# Changing a nanobody against a Polyangium cupin protein

The target is a cupin domain-containing protein from Polyangium.

Target sequence: MQIVAMSIPPGGDIGREQHKRVEQVFFLVEGEGNVVLNGVASPFRPGDVVFVTAGVRHNFINTGKTPLKLYTLYAPPNHIRGRVQQTKAQAQADRQDEAFGEQVR

Starting nanobody, numbered sequentially along the chain: QVQLVESGGGLVRTGGSLRLSCAASGSAFGFAVIKWYRQAPGLQREWIATILNNGKTSYASSVEGRFTGSRENEETVYLYLNNLEPEDTAVYYCEVEDMDDLRTYWGQGTQVTVSS

Here is the predicted structure of the unmutated complex.
Amino acid sequence: MQIVAMSIPPGGDIGREQHKRVEQVFFLVEGEGNVVLNGVASPFRPGDVVFVTAGVRHNFINTGKTPLKLYTLYAPPNHIRGRVQQTKAQAQADRQDEAFGEQVR
Amino acid sequence: QVQLVESGGGLVRTGGSLRLSCAASGSAFGFAVIKWYRQAPGLQREWIATILNNGKTSYASSVEGRFTGSRENEETVYLYLNNLEPEDTAVYYCEVEDMDDLRTYWGQGTQVTVSS
Repeated sequence: MQIVAMSIPPGGDIGREQHKRVEQVFFLVEGEGNVVLNGVASPFRPGDVVFVTAGVRHNFINTGKTPLKLYTLYAPPNHIRGRVQQTKAQAQADRQDEAFGEQVR
Repeated sequence: QVQLVESGGGLVRTGGSLRLSCAASGSAFGFAVIKWYRQAPGLQREWIATILNNGKTSYASSVEGRFTGSRENEETVYLYLNNLEPEDTAVYYCEVEDMDDLRTYWGQGTQVTVSS
């Protein structure tokens, strides 16, 4: 599990992302924004929580006049991966993919 | 391939108005986020407007109240520039974010010149 804190200036966004092996939870602390999930935009307000399942294309846009401050959590999908009981190397690869995904954006 | 063309720029007097357009094509899923930027000579590009496909718009403080963005359809967005001032002289660009290939695209820009 990985936690990332972000501050996005007015007119900015986190960039479009898609993660095949992880799920994300986004929690808005401060500001006014919009979330785009697979091309569908919706308001994103303080106290809102957005769950992004694996494979969903997403972006978070600051549509307000102040910094958009949010947290995101990266976690494996809510069901057992098809190889969890098979090898330790599969679990390590998933952790490395999650870390690389964060670095790539 | 995404294709993106800005148009509608020109020479106008102070207090005048223009309508810029951004025509973008080549995405199977359309464009959820369209942004306008401008760049005056010797300066960095400045964000000025965001237009979402749900109708939400937002503006930089420098243009709020004077500029209005609207989406005509999935491929065409307008930016109405009103009460123009010499400081608005710049090349205006639209930026689109393609949800299919996870890239941003820019046009070649359209020149706006405001004379006193």

Every structure and outcome here comes from computer prediction, with nothing measured in an assay.

## I34A+E97M+M99K

What happens when one CDR1 residue shrinks and two in CDR3 change character? The modelled interface improves, and this mutant becomes the reference.

The binder's Glu97 pairs with target Arg16 and hydrogen-bonds to Asn59, but also sits near the like-charged Asp13. Met97 simply rests against Asn59. Lys99 trades methionine's broad packing for contact with target Gly39, including a backbone hydrogen bond. Position 34 makes no steady contact either way. Elsewhere, binder Leu52, Asn53 and Asp101 gain contacts. Relief of charge repulsion may help, though no change is tested alone.

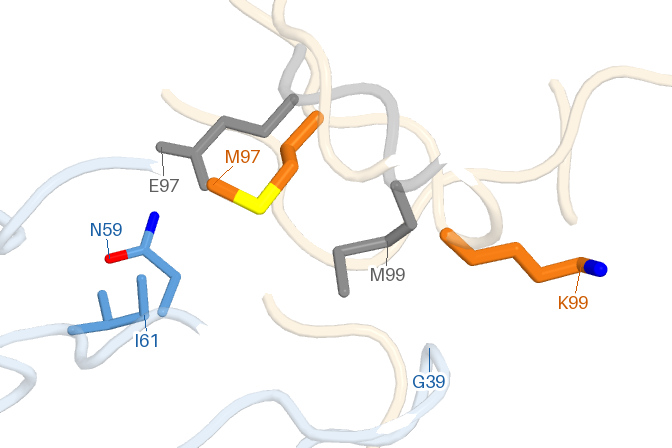
M99K and E97M near target Gly39, Asn59 and Ile61, with old side chains overlaid in gray, new ones orange and target residues blue. Only one of the repeated predictions is pictured each time, with dashes for its possible hydrogen bonds; the discussion ignores those that don't recur across predictions.

## T50E+N53F+L102F

How do an acid and two aromatic rings fare in CDR2 and CDR3? The mutant is a far poorer predicted binder, with no reliable docking position.

In the reference, Asn53 hydrogen-bonds to the target backbone at Gly39 and Ala41, which a phenylalanine side chain cannot do. Leu102 lies against target Arg16, Val36, Arg57 and His58, where a rigid ring may fit badly. Thr50 only grazes target Gly11.

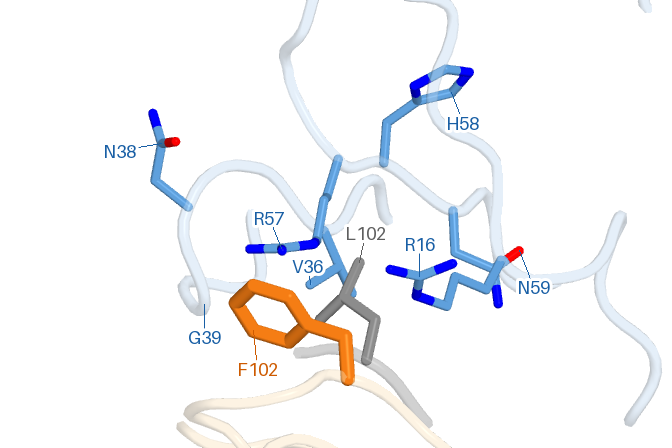
L102F laid onto the reference pose, near target Arg16, Val36, Arg57 and His58.

## N54R+K56D+L102A

What comes of rearranging CDR2 charges while shortening Leu102? Predicted binding is much weaker, and the model cannot place the nanobody with confidence.

The reference's Asn54 hydrogen-bonds to target Asn34 and the Ala41 backbone, at a spacing arginine probably overshoots. Lys56 rests on target Thr63, and aspartate there could face repulsion from nearby target Glu32. Alanine at 102 would give up most of leucine's packing.

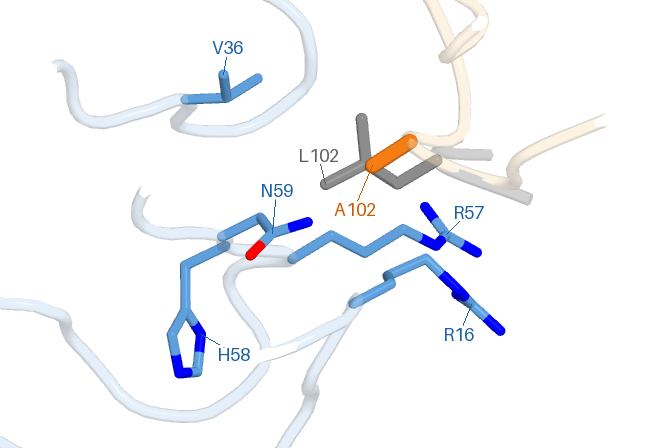
L102A beside target Arg16, Val36, Arg57, His58 and Asn59.

## N53Y+S58R+D100M+R103G

Where do these changes across CDR2 and CDR3 lead? The modelled interface deteriorates sharply, leaving no dependable pose.

Tyrosine replaces the small amide that bonds to the target backbone, and arginine may crowd target Thr63, where binder Ser58 sits. Asp100 only brushes target Arg57. Removing Arg103 should ease repulsion from target Arg16, but any such benefit is hidden.

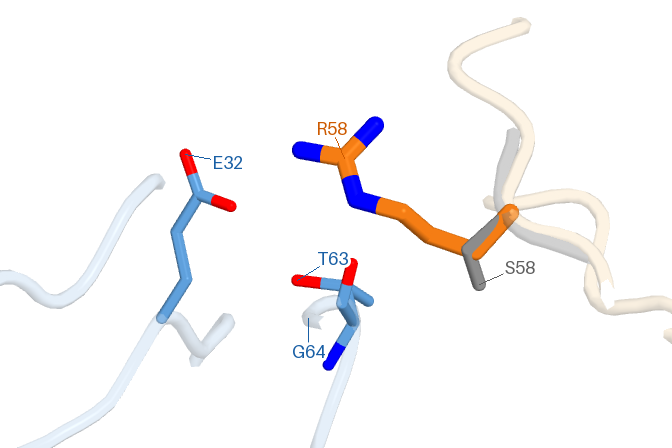
S58R laid onto the reference pose, near target Glu32, Thr63 and Gly64.

## K35G+T50P+L52F+N53D

What if Lys35 in CDR1 changes along with three CDR2 residues? This mutant is predicted to bind far more weakly and finds no convincing pose.

Glycine removes Lys35's salt bridge to target Asp13 and its hydrogen bond to the Gly11 backbone. Phenylalanine enlarges a residue already fitted against target Asn34, Ala41 and Thr63. Aspartate lacks Asn53's hydrogen-bond donor, and Pro50 may distort the binder's strand. Any of these could be responsible.

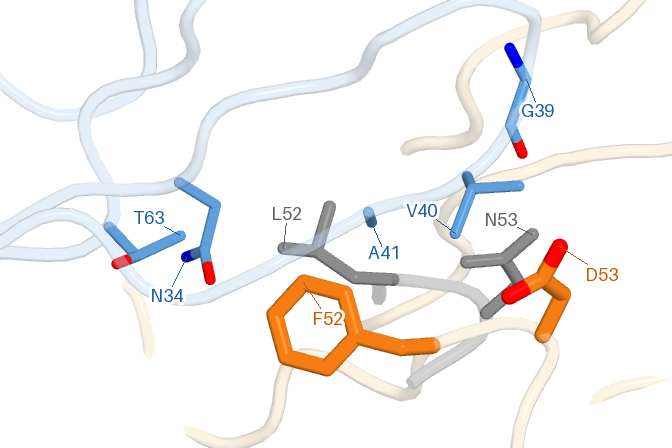
L52F and N53D near target Asn34, Gly39, Ala41 and Thr63.

## N53P

What does proline alone do at CDR2 position 53? It makes a much poorer predicted binder, whose placement becomes uncertain.

Proline cannot donate Asn53's hydrogen bonds to the target backbone at Gly39 and Ala41, and it restricts the loop's shape. The position is evidently sensitive, though lost bonds and altered shape cannot be separated.

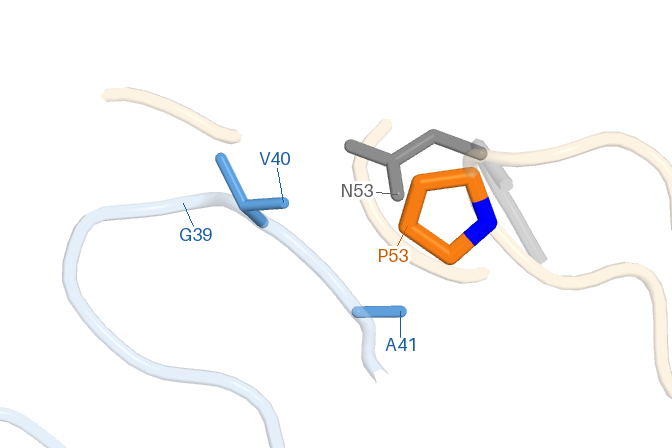
N53P laid onto the reference pose, near target Gly39, Val40 and Ala41.

## T50S+S58Q+D100E

How does the design respond to three chemically mild changes? The modelled interface deteriorates greatly.

Ser50 loses a faint touch on target Gly11, and Glu100 grazes target Arg57 just as aspartate does. Gln58 keeps contact with target Thr63 and even adds hydrogen bonds to the backbone of Asn62 and Gly64. These contacts do not explain the decline, and show that extra hydrogen bonds guarantee nothing.

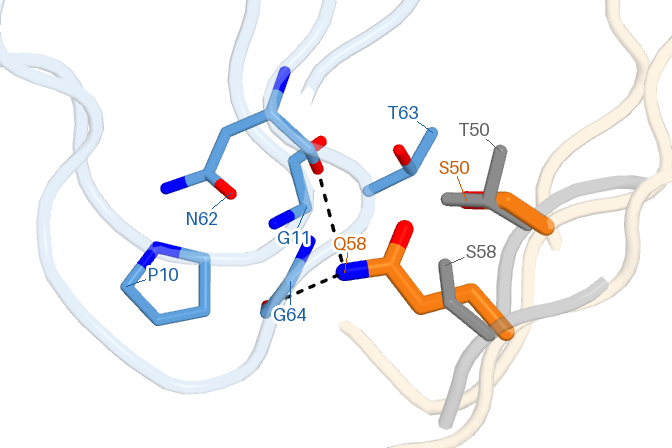
S58Q and T50S near target Pro10, Gly11, Asn62, Thr63 and Gly64.

## N53W+K56H+R103Q

What follows from two rings in CDR2 and a neutral residue at 103? Predicted binding falls steeply, and no trustworthy complex emerges.

Tryptophan is probably ill suited to Asn53's close approach to the target backbone, while histidine changes how position 56 meets target Thr63. Gln103 removes a positive charge near target Arg16, again without rescuing the combination.

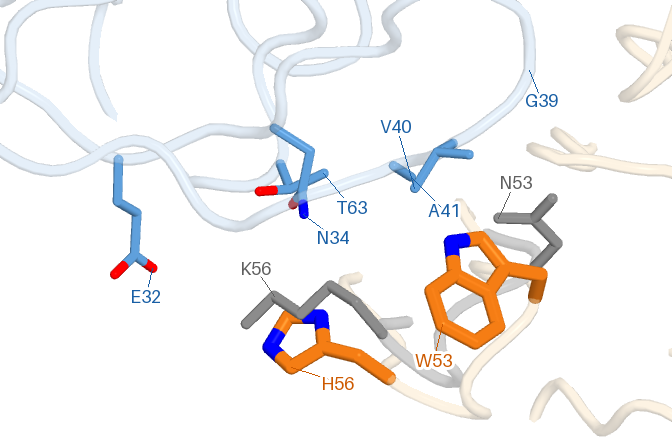
N53W and K56H near target Glu32, Gly39, Ala41 and Thr63.

## L102M

What about swapping one hydrophobic CDR3 residue for another? The mutant is predicted to bind more tightly and becomes the reference.

Met102 keeps leucine's contacts with target Arg16, Val36, Arg57 and His58, and also reaches Asn38 and Gly39. Its longer, unbranched chain plausibly follows this surface more closely. The gain comes even though binder Asn53 loses its bond to target Ala41.

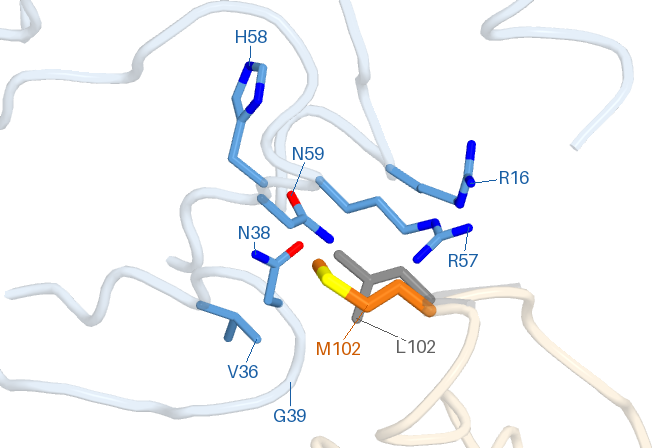
L102M among target Arg16, Val36, Asn38, Gly39, Arg57 and His58.

## G30D

Does an acid at CDR1 position 30 matter? Predicted binding is essentially unchanged, and the reference keeps Gly30.

Neither residue touches the target steadily, so the new charge appears to have nothing to act on.

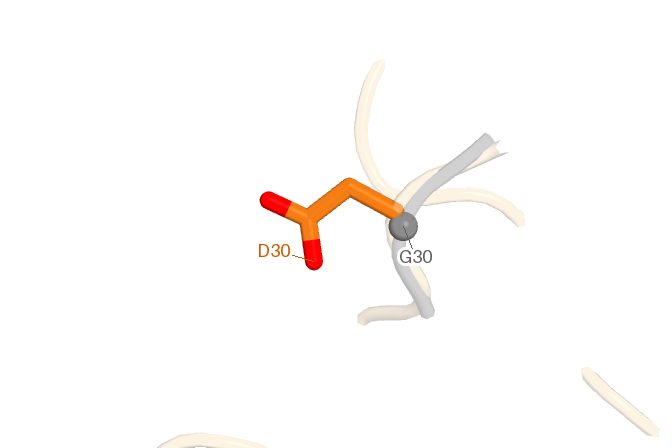
G30D, with no target residue close enough to be drawn.

## A32G+K35G+N54D+K56L

What results from two glycines in CDR1 and two charge changes in CDR2? The mutant is a far poorer predicted binder, without a credible pose.

The reference's Lys35 and Lys56 form salt bridges with target Asp13 and Glu32 respectively, and both are removed. Asp54 adds negative charge beside target Asn34 and Ala41, while Gly32 drops the methyl group that meets target Gly39. Lost charge pairing is one plausible cause.

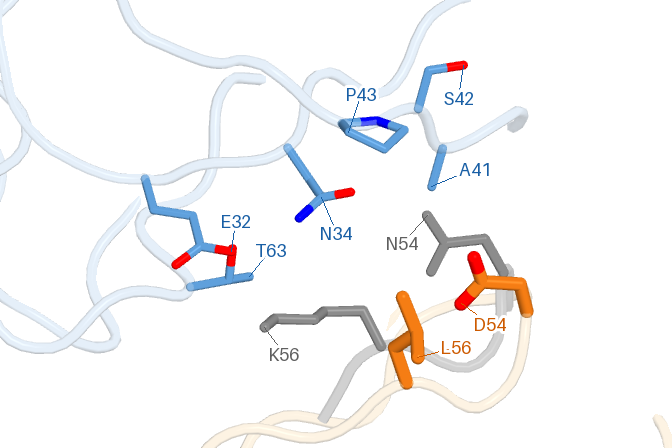
N54D and K56L laid onto the reference pose, near target Glu32, Asn34, Ala41 and Thr63.

## S58L+D101A+R103K

How does leucine at 58 fare alongside two CDR3 changes? The modelled interface deteriorates badly, and the docking is unresolved.

Leucine adds bulk where binder Ser58 meets target Thr63. Asp101 bonds to target Arg16 through its backbone, which alanine could in principle preserve, and Lys103 keeps the positive charge. Crowding at 58 is a suspect, though unproven.

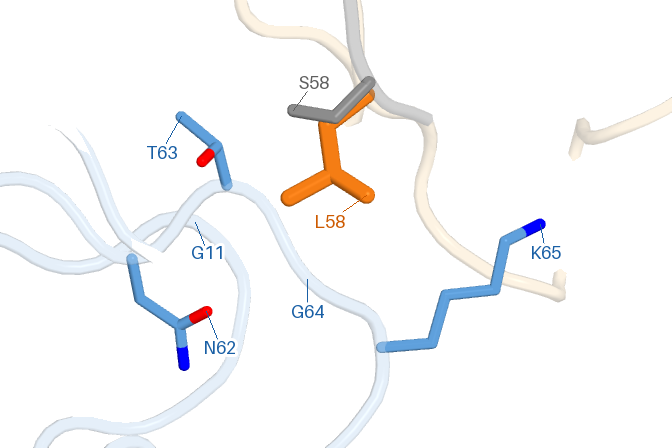
S58L near target Gly11, Asn62, Thr63, Gly64 and Lys65.

## F31I+D98I+D100E+D101T

What happens when three CDR3 aspartates and CDR1's Phe31 are replaced? The result is a better predicted binder, and all four changes carry forward.

Glu100 now makes a backbone hydrogen bond to target Arg57, and Thr101 keeps the backbone bond to target Arg16. Positions 31 and 98 have no steady contacts before or after. Binder Met102 extends to target Asn59, while Leu52 leaves target Thr63. CDR3 may be settling into a more suitable shape. D100E also appears in an earlier, much poorer mutant, so it cannot be credited alone.

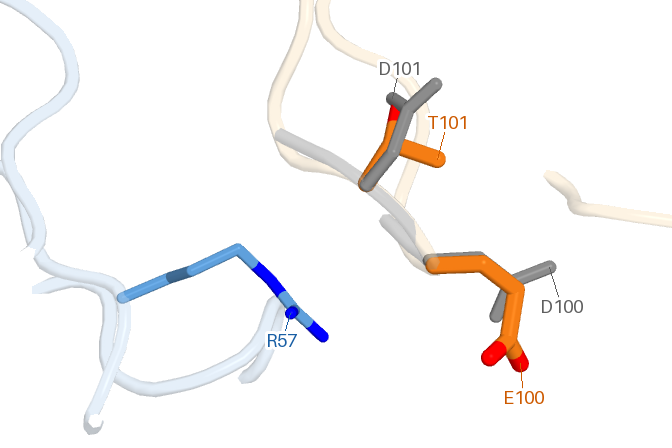
D101T and D100E with target Arg57.

## A32Y

What does tyrosine do in place of CDR1's Ala32? Predicted binding weakens drastically, and the nanobody has no clear position on the target.

Alanine sits directly against target Gly39. Since this is the only change, the likely explanation is that a large ring has no room there.

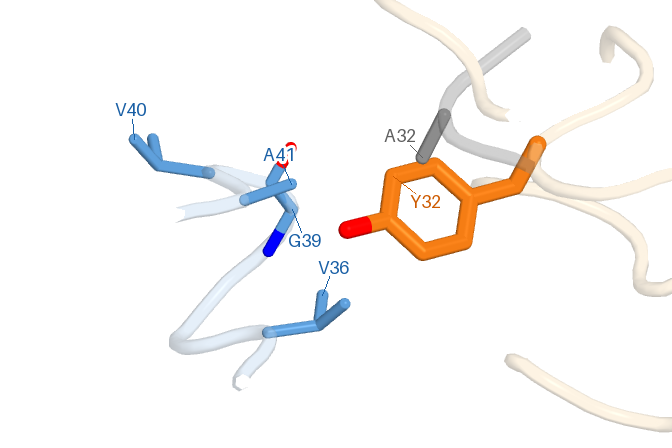
A32Y near target Val36, Gly39, Val40 and Ala41.

## M97S+K99T+M102H

How does CDR3 behave with polar residues at these three positions? The mutant is predicted to bind much more weakly.

His102 contacts target Gln18, with a hydrogen bond, and Arg57, abandoning the rest of methionine's broad patch. Ser97 leaves target Asn59 and only skims Arg16, while Thr99 still meets target Gly39. Binder Glu100 also loses its bond to target Arg57. The new hydrogen bond apparently cannot repay the lost packing.

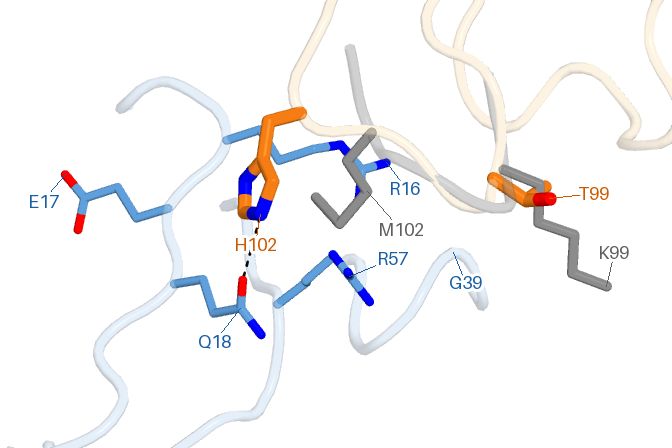
M102H and K99T, with the old binder overlaid, near target Arg16, Gln18, Gly39 and Arg57.

## V33P+K35Y+N54D+E100P

What comes of two prolines, a tyrosine and an aspartate? The modelled interface deteriorates severely, with no pose to rely on.

The binder's Val33 normally rests on target Ile61, and Glu100 bonds to target Arg57 through its backbone, so prolines could disturb both. Tyr35 cannot form the salt bridge to target Asp13, and Asp54 loses the amide suited to target Asn34 and Ala41.

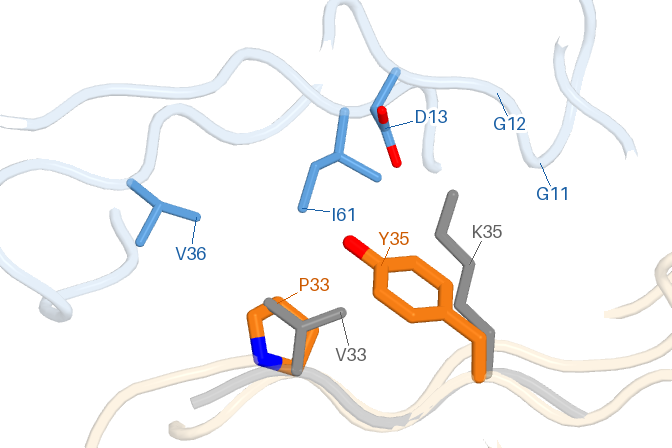
K35Y and V33P laid onto the reference pose, near target Gly11, Asp13 and Ile61.

## L52S

What if CDR2's Leu52 alone becomes serine? The mutant is a much poorer predicted binder and no longer docks reliably.

Leucine lies across target Asn34 and Ala41. Serine is short and polar, and probably leaves that surface uncovered, suggesting that this packing helps hold CDR2 in place.

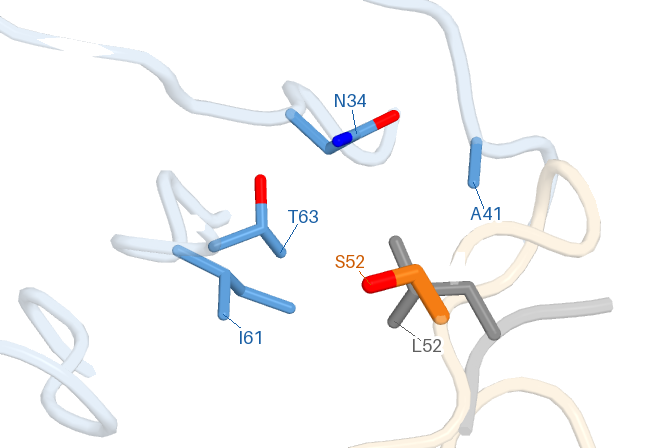
L52S laid onto the reference pose, near target Asn34, Ala41, Ile61 and Thr63.

## A32L+N53S+N54T+S58Q

How does leucine at 32 combine with three polar swaps in CDR2? Predicted binding drops far below the reference's, and the pose is uncertain.

Leu32 may crowd target Gly39, as tyrosine seems to. Ser53 and Thr54 can hydrogen-bond, but may be too short to reach target Gly39, Asn34 and Ala41 as the asparagines do. Gln58 again enlarges the residue facing target Thr63.

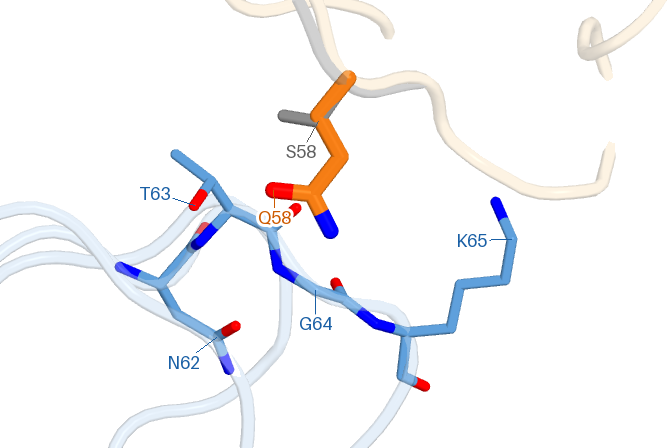
S58Q laid onto the reference pose, near target Asn62, Thr63, Gly64 and Lys65.

## K35P+L52N+N54Q

What is the effect of proline at 35 with two new amides in CDR2? This mutant is predicted to bind far more weakly, with no well-defined complex.

Pro35 cannot keep lysine's bonds to target Gly11 and Asp13. Asn52 puts a polar group where leucine covers target Asn34 and Ala41, and Gln54's extra length may misalign its hydrogen bonds. Their separate effects are unknown.

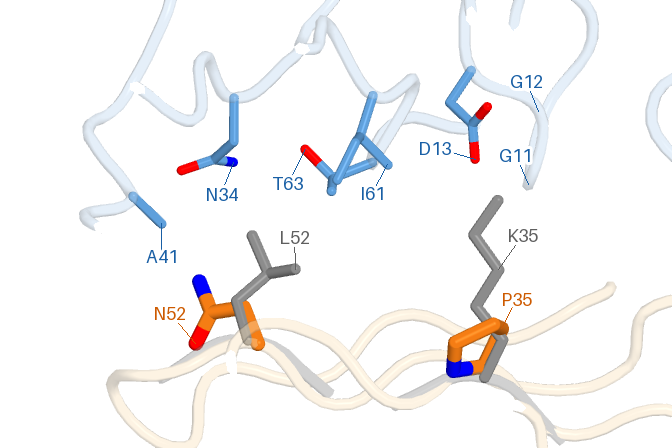
L52N and K35P laid onto the reference pose, near target Gly11, Asp13, Asn34 and Ala41.

## What this target wants from a binder

The best design combines F31I+I34A+E97M+D98I+M99K+D100E+D101T+L102M. It is a far better predicted binder than the start, and its interface is modelled with confidence.

Final sequence: QVQLVESGGGLVRTGGSLRLSCAASGSAFGIAVAKWYRQAPGLQREWIATILNNGKTSYASSVEGRFTGSRENEETVYLYLNNLEPEDTAVYYCEVMIKETMRTYWGQGTQVTVSS

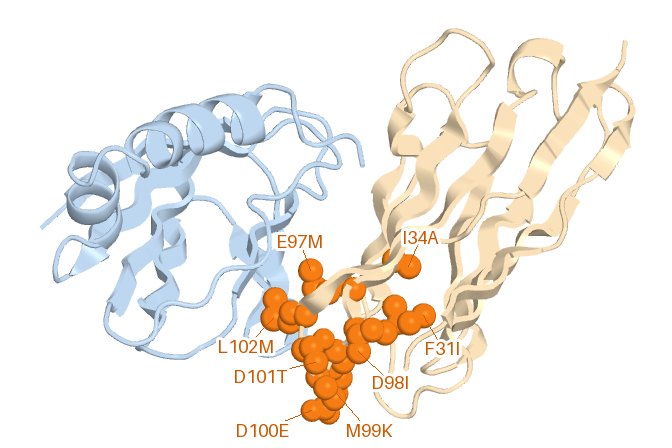
The whole final complex, with the target pale blue, the binder pale orange and changed side chains as orange spheres.

The predictions favor a flexible hydrophobic residue at binder position 102, where methionine spans the target patch around Arg16, Val36, Arg57 and His58. Beside it, positions 100 and 101 offer backbone hydrogen bonds, while Met97 and Lys99 meet target Asn59 and Gly39.

They also favor keeping Ala32 small against target Gly39, Leu52 hydrophobic over target Asn34 and Ala41, and Asn53 bonded to the target backbone. Single changes support each of these. Evidence from combined changes alone argues for keeping Lys35 opposite target Asp13, Asn54 beside target Asn34, and Lys56 and Ser58 against target Thr63. Binder Val33, Trp47 and Glu64 complete the interface at target Ile61, Pro10 and Gly11, and Lys65 respectively, though their importance is not isolated.

The predictions discourage bulk at 32, serine at 52 and proline at 53, and, less certainly, larger residues at 58 or trading the packing at 102 for a polar contact.